# What a SET domain-containing protein from Streptomyces asks of a minibinder

The target is a SET domain-containing protein from Streptomyces; the sequence shown may be one domain of it.

Target sequence: MRHESHVQETSFHAGGKGYNALRALKVGEVVSPLTGRIRVGAPTVYSVQVSRDEHLDPENLHFLNHSCVPNTFLDTEASHVIAIRPIAEGEPLSFFYPSTEWEMGNPFPCACGATACLGTITGASALPAVVLEGYALNAHIRELLAERDATGALVRD

Starting minibinder sequence, the first reference: QKYKILILTAYVKDGNELKIYSKSLLLPADDKNDEKYFEEFLEKIKELISEDAEILEATLRVTNRR

This is the structural model for those sequences.
């Protein structure tokens, strides 16, 4: 199934980039497909982790920014970005980077301004489970968390 | 193979928000109750969400580990 992209690239002062919504978007609406080449290997500045050991090198959405209070979810199994709340025309778009990234090569200070801001943005591997409980996470992140946080118990007993 | 991991996910529209619930279960590899765990997960989600909320999609994913 083909989805149209509803994003407009923007530039910030000092050369940073991002995306704004081209039009108002409803909850659950596909904001944009995510396309690119899937490879095994380490993350880069623009790659999106899509499974335990695979990354997508994107053809689009290179500059989709992080927020600790995002308005989108990047769904790596569906290969698209969806609105998780209503988004106004022109509103800046963001997702939660630890929802796809287990480890990041380039942690950075977050400027989102939220009360619950994490401060420094890393991959999910550096975050406690209690912090991550409040976020939607992709399946590969849930898998890796289960392994990291294993209590040694097999559930059936 | 000593164990498997079930990833249970539900996409719920609840008012003006899309909520994505997920849970992982670490289980013996030969456990045959995957569908039962999925049904229990969905039942618990229904208890947590508002009367007006709609489950749009739910998935079960299994990975086998050593």
């Amino acid at each position: 199934m083909r989805h149209e992209s509803h994003v407009q690239e923007t530039s910030f002062h000092a050369g940073g980039k991002g995306y704004n919504a081209l039009r108002a978007l409803k909850v659950g609406e596909v904001v944009s497909p995510l396309t690119g080449r899937i490879r095994v290997g380490a993350p880069t500045v623009y790659s999106v982790q899509v499974s335990r050991d695979e990354h997508l090198d994107p053809e689009n959405l290179h500059f989709l920014n992080h927020s600790c209070v995002p308005n989108t979810f990047l769904d790596t199994e569906a290969s698209h970005v969806i609105a998780i709340r209503p988004i106004a025309e022109g509103e800046p778009l963001s997702f939660f980077y630890p929802s796809t990234e287990w480890e990041m090569g380039n942690p950075f200070p977050c400027a989102c301004g939220a009360t619950a801001c994490l401060g420094t943005i890393t991959g999910a591997s550096a975050l406690p489970a209690v912090v991550l409980e409040g976020y939607a996470l992709n399946a590969h992140i849930r898998e890796l968390l289960a392994e990291r946080d294993a209590t040694g118990a097999l559930v059936r007993d | 193979q000593k164990y498997k991991i079930l990833i249970l996910t539900a996409y719920v529209k609840d008012g003006n928000e899309l909520k994505i619930y997920s849970k992982s279960l670490l289980l013996p590899a030969d456990d045959k109750n995957d569908e039962k765990y999925f049904e229990e997960f969905l039942e618990k989600i229904k208890e947590l969400i508002s009367e007006d909320a709609e489950i749009l999609e739910a998935t079960l994913r299994v990975t086998n580990r050593r």

The structures and binding effects described here all come from computation; none has been measured in a laboratory.

**Trial 1**

Q: How does the complex respond to tyrosine in place of Leu18? This binder residue sits on the second strand, where its side chain packs against the target's Ile82 and Ile84. Its backbone also pairs with the backbone of Ile84 through a hydrogen bond.

A: The substitution is predicted to destabilize the complex severely, so the reference stays as it is. The model finds no reliable placement for the variant, and no new contacts can be read for Tyr18. A likely reason is that tyrosine is bulkier than leucine and brings a polar hydroxyl to a spot lined by two greasy isoleucines.

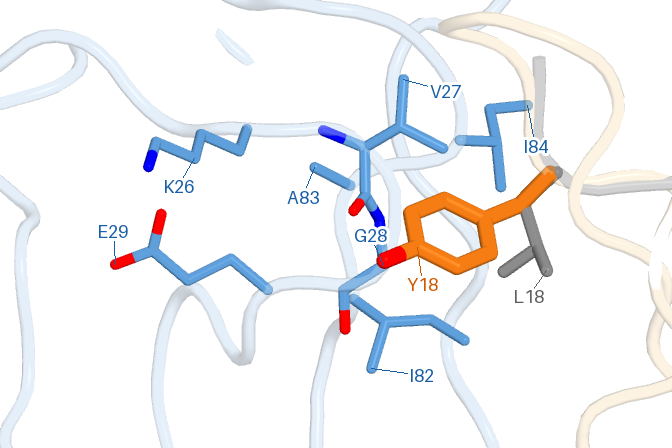
Close-up of tyrosine in place of Leu18, laid onto the earlier design's pose, with the old side chain gray, the new one orange and target residues including Val27, Ile82 and Ile84 blue. Here and below, any dashes link polar atoms that lie close in one sampled model; only those that persist from model to model count as bonds in the text.

**Trial 2**

Q: What does Arg61 contribute, if alanine is put in its place? Arg61 lies on the binder's third strand. It forms a salt bridge with the target's Glu77 and packs against the target's Ala139.

A: A large loss of affinity is predicted, and Arg61 is kept. The variant has no dependable modelled pose, so its contacts cannot be described. Alanine is small and uncharged, and it cannot form a salt bridge with Glu77; losing that charge pairing probably accounts for at least part of the damage.

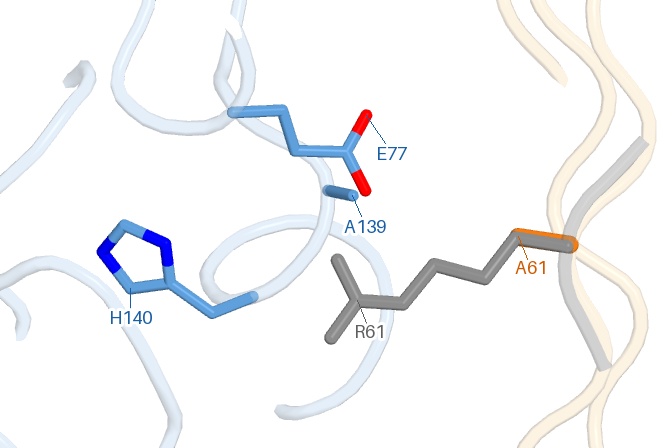
Close-up of alanine in place of Arg61, laid onto the earlier design's pose, with the target's Glu77, Ala139 and His140.

**Trial 3**

Q: What is the effect of two substitutions made together, lysine in place of Leu18 and tyrosine in place of Leu27? Leu18 is the residue packed against the target's Ile82 and Ile84, with its backbone bonded to that of Ile84. Leu27, further along the second strand, has no lasting contact with the target.

A: The pair ranks far worse than the reference, and neither change is carried forward. Neither new side chain can be placed with confidence. A charged lysine seems a poor match for the isoleucines beside position 18, but the changes came together, so the loss cannot be assigned to either one.

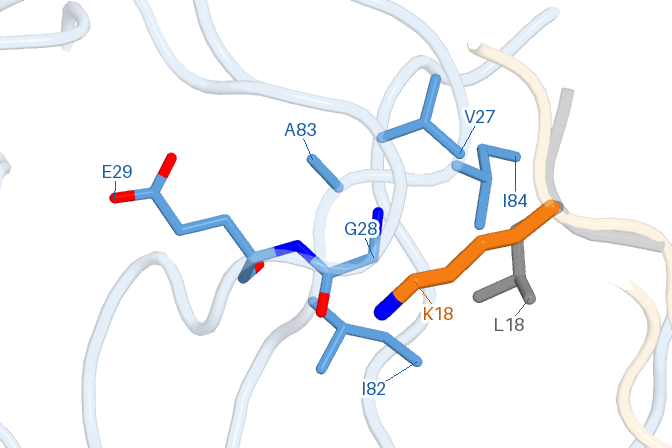
Close-up of lysine in place of Leu18, laid onto the earlier design's pose, with target residues including Val27, Ile82 and Ile84.

**Trial 4**

Q: Can the edge of the interface be retuned with glutamine in place of Lys13 and lysine in place of Leu27? Lys13, on the first strand, only grazes the target's Val27. Leu27 still makes no steady contact with the target.

A: The predicted effect is close to neutral, so the reference does not change. Gln13 touches Val27 as lightly as lysine did, and Lys27 comes within slight reach of the target's Asp157. Elsewhere, Arg61 no longer packs against Ala139. Lysine and aspartate carry opposite charges, but so light a contact probably adds little. The trial does not show whether one substitution offsets the other.

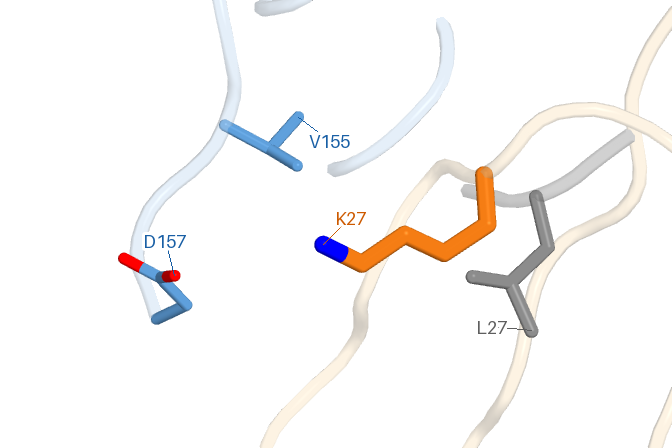
Close-up of lysine in place of Leu27, with the target's Val155 and Asp157.

**Trial 5**

Q: Does another nonpolar side chain serve as well at position 20, with methionine in place of Ile20? This residue is on the second strand and packs against the target's Phe73 and Ala136.

A: Methionine here is expected to reduce affinity greatly, and isoleucine remains in the reference. No trustworthy pose emerges for the variant. Both side chains are nonpolar, so polarity is unlikely to be the main issue. Methionine is longer and more flexible, and it may fill the space beside Phe73 and Ala136 less well than compact isoleucine.

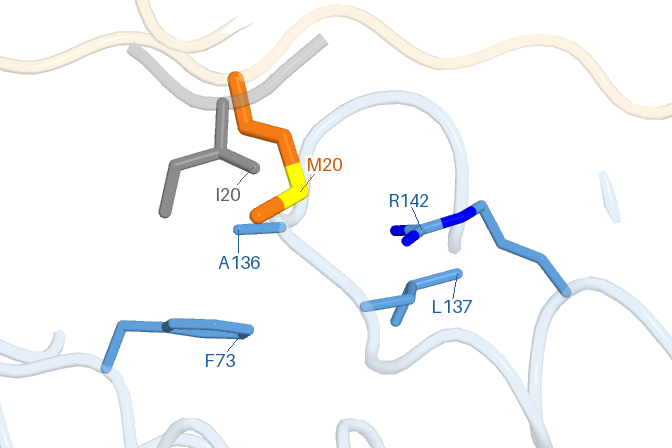
Close-up of methionine in place of Ile20, with the target's Phe73, Ala136, Leu137 and Arg142.

**Trial 6**

Q: What follows from alanine in place of Asp30? This residue belongs to a loop of the binder and has no steady contact with the target.

A: The complex is predicted to be more stable with alanine, and the substitution is carried forward into a new reference. Ala30 makes no steady contact with the target either, and no other contact is seen to change. The interface therefore offers no explanation for the gain, and the cause is best left open.

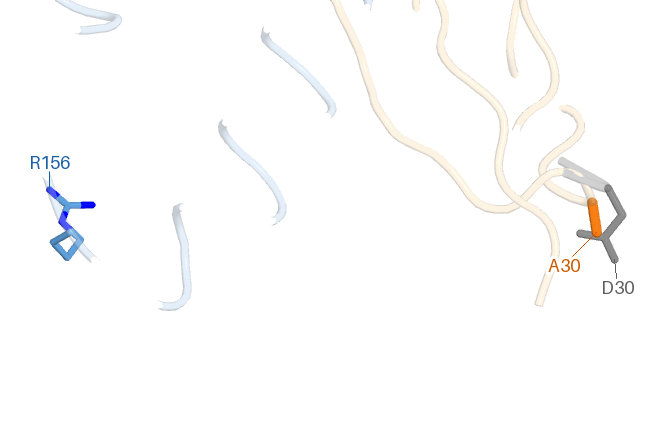
Close-up of alanine in place of Asp30, with the target's Arg156.

**Trial 7**

Q: How does isoleucine fare in place of Thr9? Position 9 is on the first strand, and threonine has no steady contact with the target there.

A: Isoleucine is predicted to enhance affinity, and the reference now carries it along with Ala30. The new side chain packs against the target's Ala139, and the backbone of Ser22 gains a hydrogen bond to the target's Arg142. There are losses too: Ile7 no longer packs on Arg142, and Arg61 no longer packs on Ala139, though its salt bridge with Glu77 remains. The likeliest benefit is that isoleucine, larger and less polar than threonine, offers Ala139 a nonpolar partner.

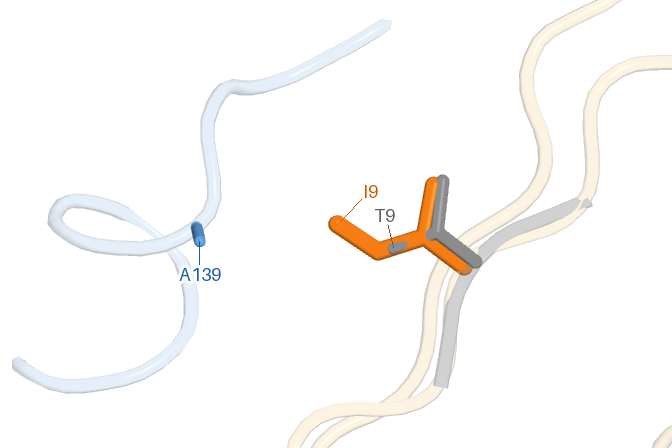
Close-up of isoleucine in place of Thr9, with the target's Ala139.

**Trial 8**

Q: Would the reverse exchange work nearby, with threonine in place of Ile5? Ile5 is also on the first strand, where it packs against the target's Glu143, Ala146 and Glu147.

A: The predicted effect is strongly negative, and Ile5 stays. The variant cannot be modelled in a dependable position, so nothing certain can be said of what Thr5 touches. Threonine is smaller and more polar than isoleucine, and it probably gives up nonpolar packing, most clearly against Ala146.

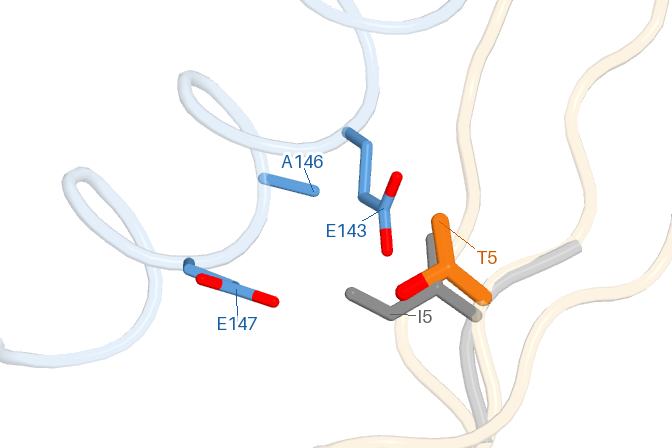
Close-up of threonine in place of Ile5, with the target's Glu143, Ala146 and Glu147.

**Trial 9**

Q: What does tryptophan do in place of Leu18? In the current reference, Leu18 still packs on the target's Ile82 and Ile84 and keeps its backbone hydrogen bond with Ile84.

A: Tryptophan ranks far worse, and the reference is unchanged. As with tyrosine at this position, the model gives no reliable pose. Tryptophan is largely nonpolar, so its size is the more likely problem: the space beside the two isoleucines may not admit a large aromatic ring.

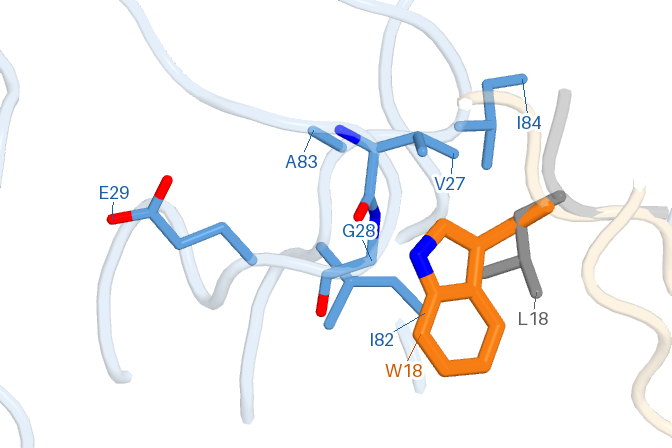
Close-up of tryptophan in place of Leu18, laid onto the earlier design's pose, with target residues including Val27, Ile82 and Ile84.

**Trial 10**

Q: Is a small polar residue enough at position 61, with threonine in place of Arg61? In this reference, the arginine's remaining contact is its salt bridge with the target's Glu77.

A: A severe loss is predicted, and arginine is retained. No confident placement is found for the threonine variant. Threonine is polar but carries no charge, so it cannot replace the salt bridge. Alanine failed to a similar degree in trial 2, which fits the view that the positive charge matters here.

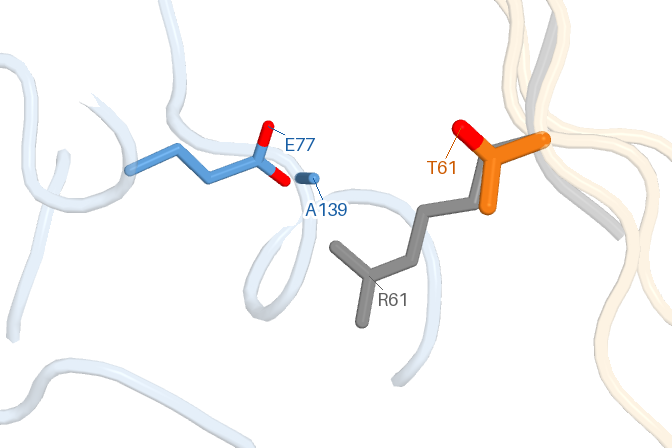
Close-up of threonine in place of Arg61, laid onto the earlier design's pose, with the target's Glu77 and Ala139.

**Trial 11**

Q: What comes of making two positions less polar at once, with leucine in place of Glu17 and valine in place of Thr63? Glu17, on the second strand, lightly touches the target's Val27 and Ile84. Thr63, on the third strand, has only a slight contact with the target's Glu143.

A: The pair is predicted to stabilize the complex, and both substitutions join Ala30 and Ile9 in the reference. Leu17 keeps its light touch on Val27 and Ile84 and adds one on Arg85, while Val63 now packs more firmly against Glu143. Leucine may suit nonpolar Val27 and Ile84 better than a charged glutamate does. Because the two were tried only together, the gain belongs to the pair, and neither share is known.

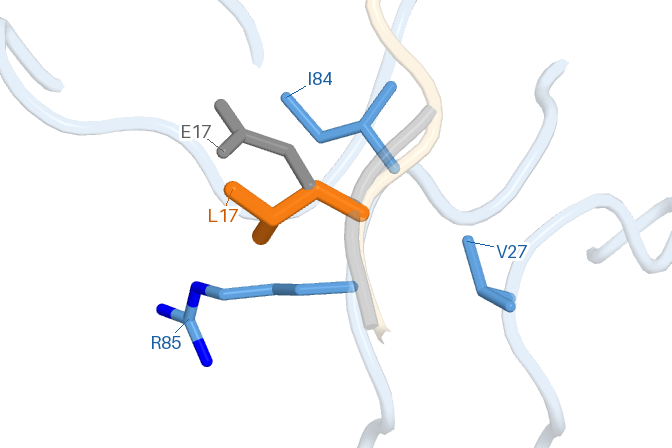
Close-up of leucine in place of Glu17, with the target's Val27, Ile84 and Arg85.

**Trial 12**

Q: How sensitive is position 7 to a slightly smaller side chain, with valine in place of Ile7? Ile7 lies on the first strand and packs against the target's Ala139 and Glu143.

A: This modest change is expected to reduce affinity greatly, and isoleucine stays in the reference. The model does not settle on a dependable pose. Valine has the same nonpolar character but is a little smaller, so the result hints that position 7 needs the full bulk of isoleucine.

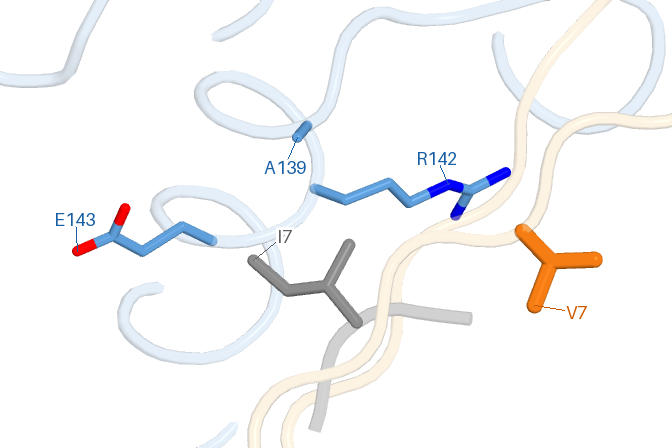
Close-up of valine in place of Ile7, laid onto the earlier design's pose, with the target's Ala139, Arg142 and Glu143.

**Trial 13**

Q: Does a nonpolar residue improve the edge of the first strand, with leucine in place of Lys13? The lysine only brushes the target's Val27.

A: Leucine ranks about level with lysine, so the reference is left alone. The contact itself does change, since Leu13 packs properly against Val27. That pairing of nonpolar side chains is sensible chemistry, yet it brings no clear predicted gain. Contact with Val27 at this position probably counts for little overall.

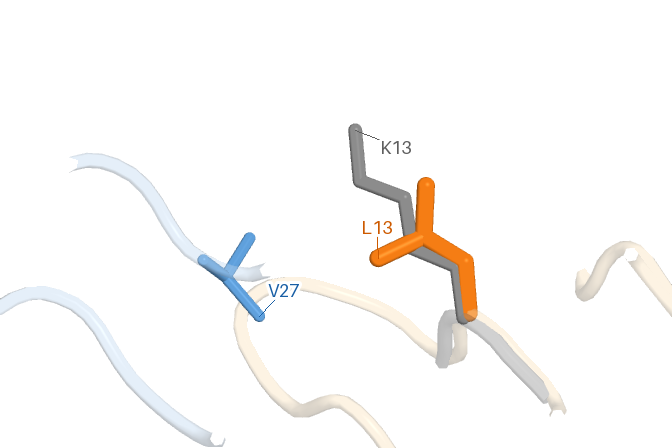
Close-up of leucine in place of Lys13, with the target's Val27.

**Trial 14**

Q: What happens at position 65 with isoleucine in place of Arg65? This third-strand arginine forms salt bridges with the target's Glu143 and Glu147. It also packs against the target's Arg52, whose like charge lies close by.

A: The complex is predicted to be strongly destabilized, and Arg65 is kept. No reliable pose is available for the variant. Isoleucine would remove the nearness of like charges at Arg52, but it would also give up the salt bridges with the glutamates. The outcome suggests that the attractive pairings matter more than the repulsion.

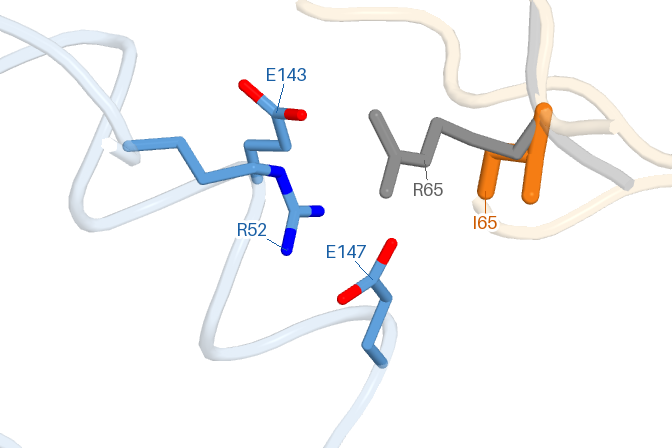
Close-up of isoleucine in place of Arg65, laid onto the earlier design's pose, with the target's Arg52, Glu143 and Glu147.

**Trial 15**

Q: Can position 22 take a long charged side chain, with arginine in place of Ser22? Serine sits on the second strand against the target's Arg142. It packs there and forms hydrogen bonds to that residue through both its side chain and its backbone.

A: The predicted loss is large, and serine remains. The arginine variant has no pose that can be trusted. The new side chain is much bulkier than serine and carries the same positive charge as Arg142, so crowding, repulsion or both are plausible causes.

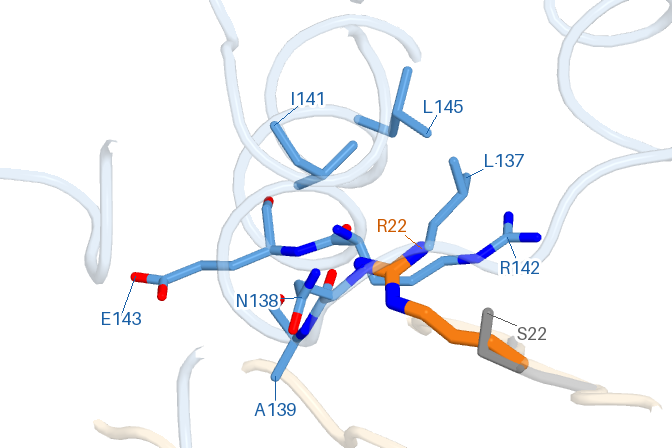
Close-up of arginine in place of Ser22, laid onto the earlier design's pose, with target residues including Ala139, Arg142 and Glu143.

**Trial 16**

Q: What does an aromatic ring do near the end of the second strand, with phenylalanine in place of Leu26? The leucine packs against the target's Glu147.

A: Phenylalanine ranks far worse than leucine, and the reference does not move. The model offers no confident arrangement for it. Both residues are nonpolar, so the difference more likely lies in the size and rigidity of the ring, which may not fit where leucine does.

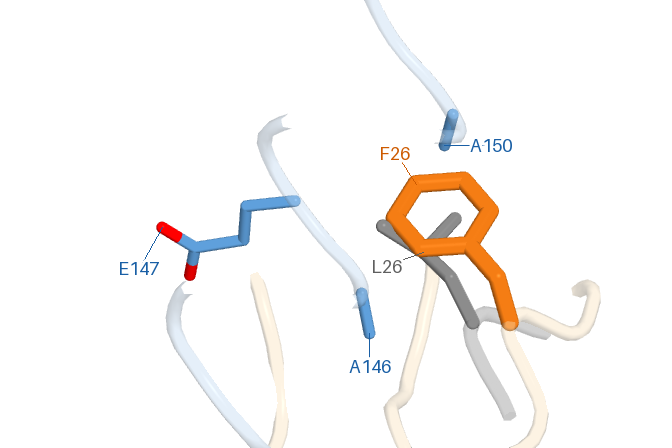
Close-up of phenylalanine in place of Leu26, with the target's Ala146, Glu147 and Ala150.

**Trial 17**

Q: Does valine in place of Ile7 behave differently when valine also replaces Leu27? Ile7 packs on the target's Ala139 and Glu143, while Leu27 has no steady contact with the target.

A: Affinity is again expected to fall sharply, and both original residues stay. This time the model does place the binder: Val7 packs on Ala139, Arg142 and Glu143, and Val27 still has no steady contact. The contacts listed therefore do not explain the loss. Trial 12 shows that valine at position 7 is predicted to be harmful on its own, but the share due to Val27 is unknown.

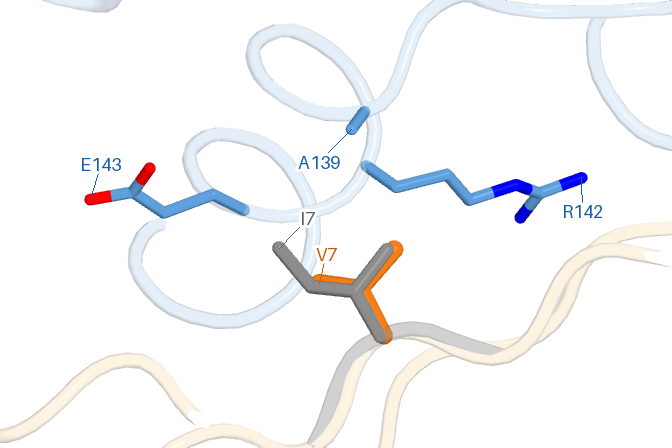
Close-up of valine in place of Ile7, with the target's Ala139, Arg142 and Glu143.

**Trial 18**

Q: If position 7 is tested with a larger side chain instead, what does phenylalanine do in place of Ile7? The isoleucine still packs against the target's Ala139 and Glu143.

A: Phenylalanine is predicted to weaken binding greatly, and Ile7 is retained. The variant lacks a dependable pose. Its ring is bulkier than isoleucine and may crowd the surface around Ala139. With valine also ranking far worse, the position appears to tolerate little change in size in either direction.

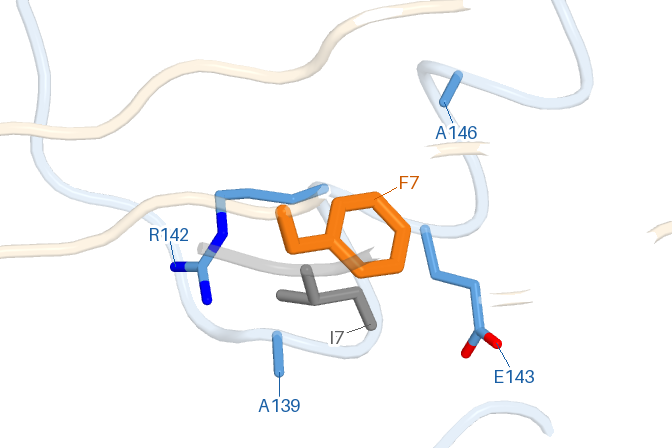
Close-up of phenylalanine in place of Ile7, with the target's Ala139, Arg142, Glu143 and Ala146.

**Trial 19**

Q: Can another aromatic residue do the work of Tyr11, with tryptophan in its place? Tyr11 is on the first strand and forms a hydrogen bond to the target's Asp75.

A: Tryptophan brings a large predicted loss, and tyrosine stays. No reliable pose is found, so it is unclear whether Trp11 could reach Asp75 at all. Tryptophan is aromatic too, but it is larger and lacks tyrosine's hydroxyl, which suggests that aromatic character alone is not enough here.

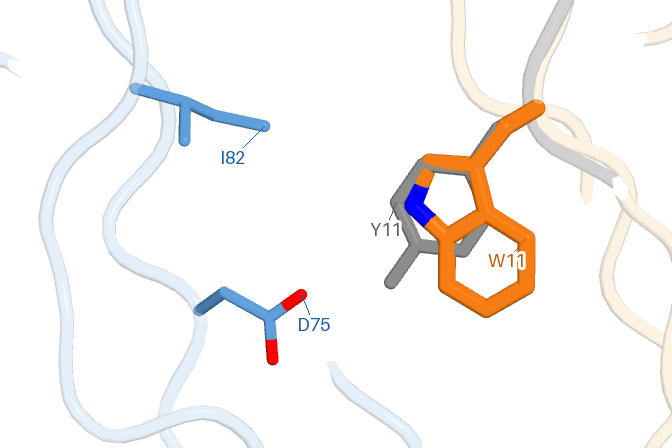
Close-up of tryptophan in place of Tyr11, laid onto the earlier design's pose, with the target's Asp75 and Ile82.

The best design overall is the reference formed in trial 11. It carries isoleucine in place of Thr9, leucine in place of Glu17, alanine in place of Asp30 and valine in place of Thr63, and it is predicted to bind far better than the starting design.

Final minibinder sequence: QKYKILILIAYVKDGNLLKIYSKSLLLPAADKNDEKYFEEFLEKIKELISEDAEILEATLRVVNRR

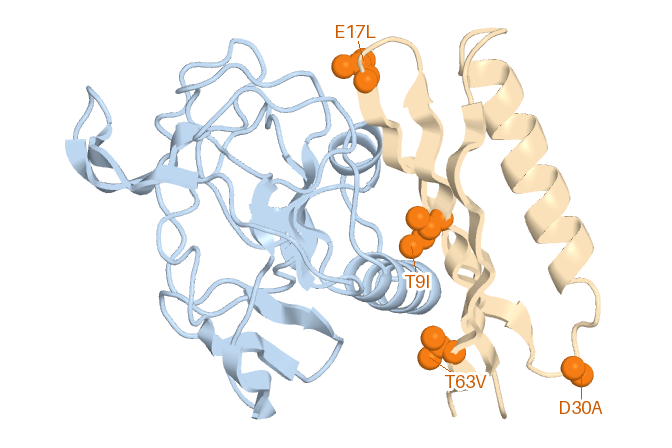
The whole final complex, with the target pale blue, the binder pale orange and the side chains that differ from the start shown as orange spheres.

**What this target wants from a binder**

Q: Which positions carry the interface, what should they hold, and what is best avoided?

A: The predictions favor a nonpolar core of closely fitted side chains. On the first strand, isoleucine is preferred at positions 5 and 7, beside the target's Ala139, Glu143, Ala146 and Glu147, and isoleucine at position 9 improves on threonine. On the second strand, Leu18 suits the target's Ile82 and Ile84, Ile20 suits Phe73 and Ala136, and Leu26 suits Glu147. Being nonpolar is not sufficient at these places: tryptophan at 18, methionine at 20, phenylalanine at 26, and either valine or phenylalanine at 7 all rank far worse.

Around that core, the predictions favor keeping the polar and charged partners. Arg61 faces Glu77, and Arg65 faces Glu143 and Glu147; the uncharged replacements tried at these positions are all predicted to be costly. Tyr11 is preferred over tryptophan beside Asp75. Small Ser22 suits Arg142, where a second arginine is best avoided.

Other positions are more forgiving or less well understood. Position 13 accepts leucine with little predicted change, and glutamine there was neutral when paired with lysine at 27. Leucine at 17 and valine at 63 are favored as a pair, with their separate effects unknown. Alanine at 30 is favored for reasons the contacts do not reveal. Tyr3, Asn16 and Ser24 also touch the target in the final model, at Glu147, Pro86 and Arg142 respectively, but no substitution has tested how much they matter.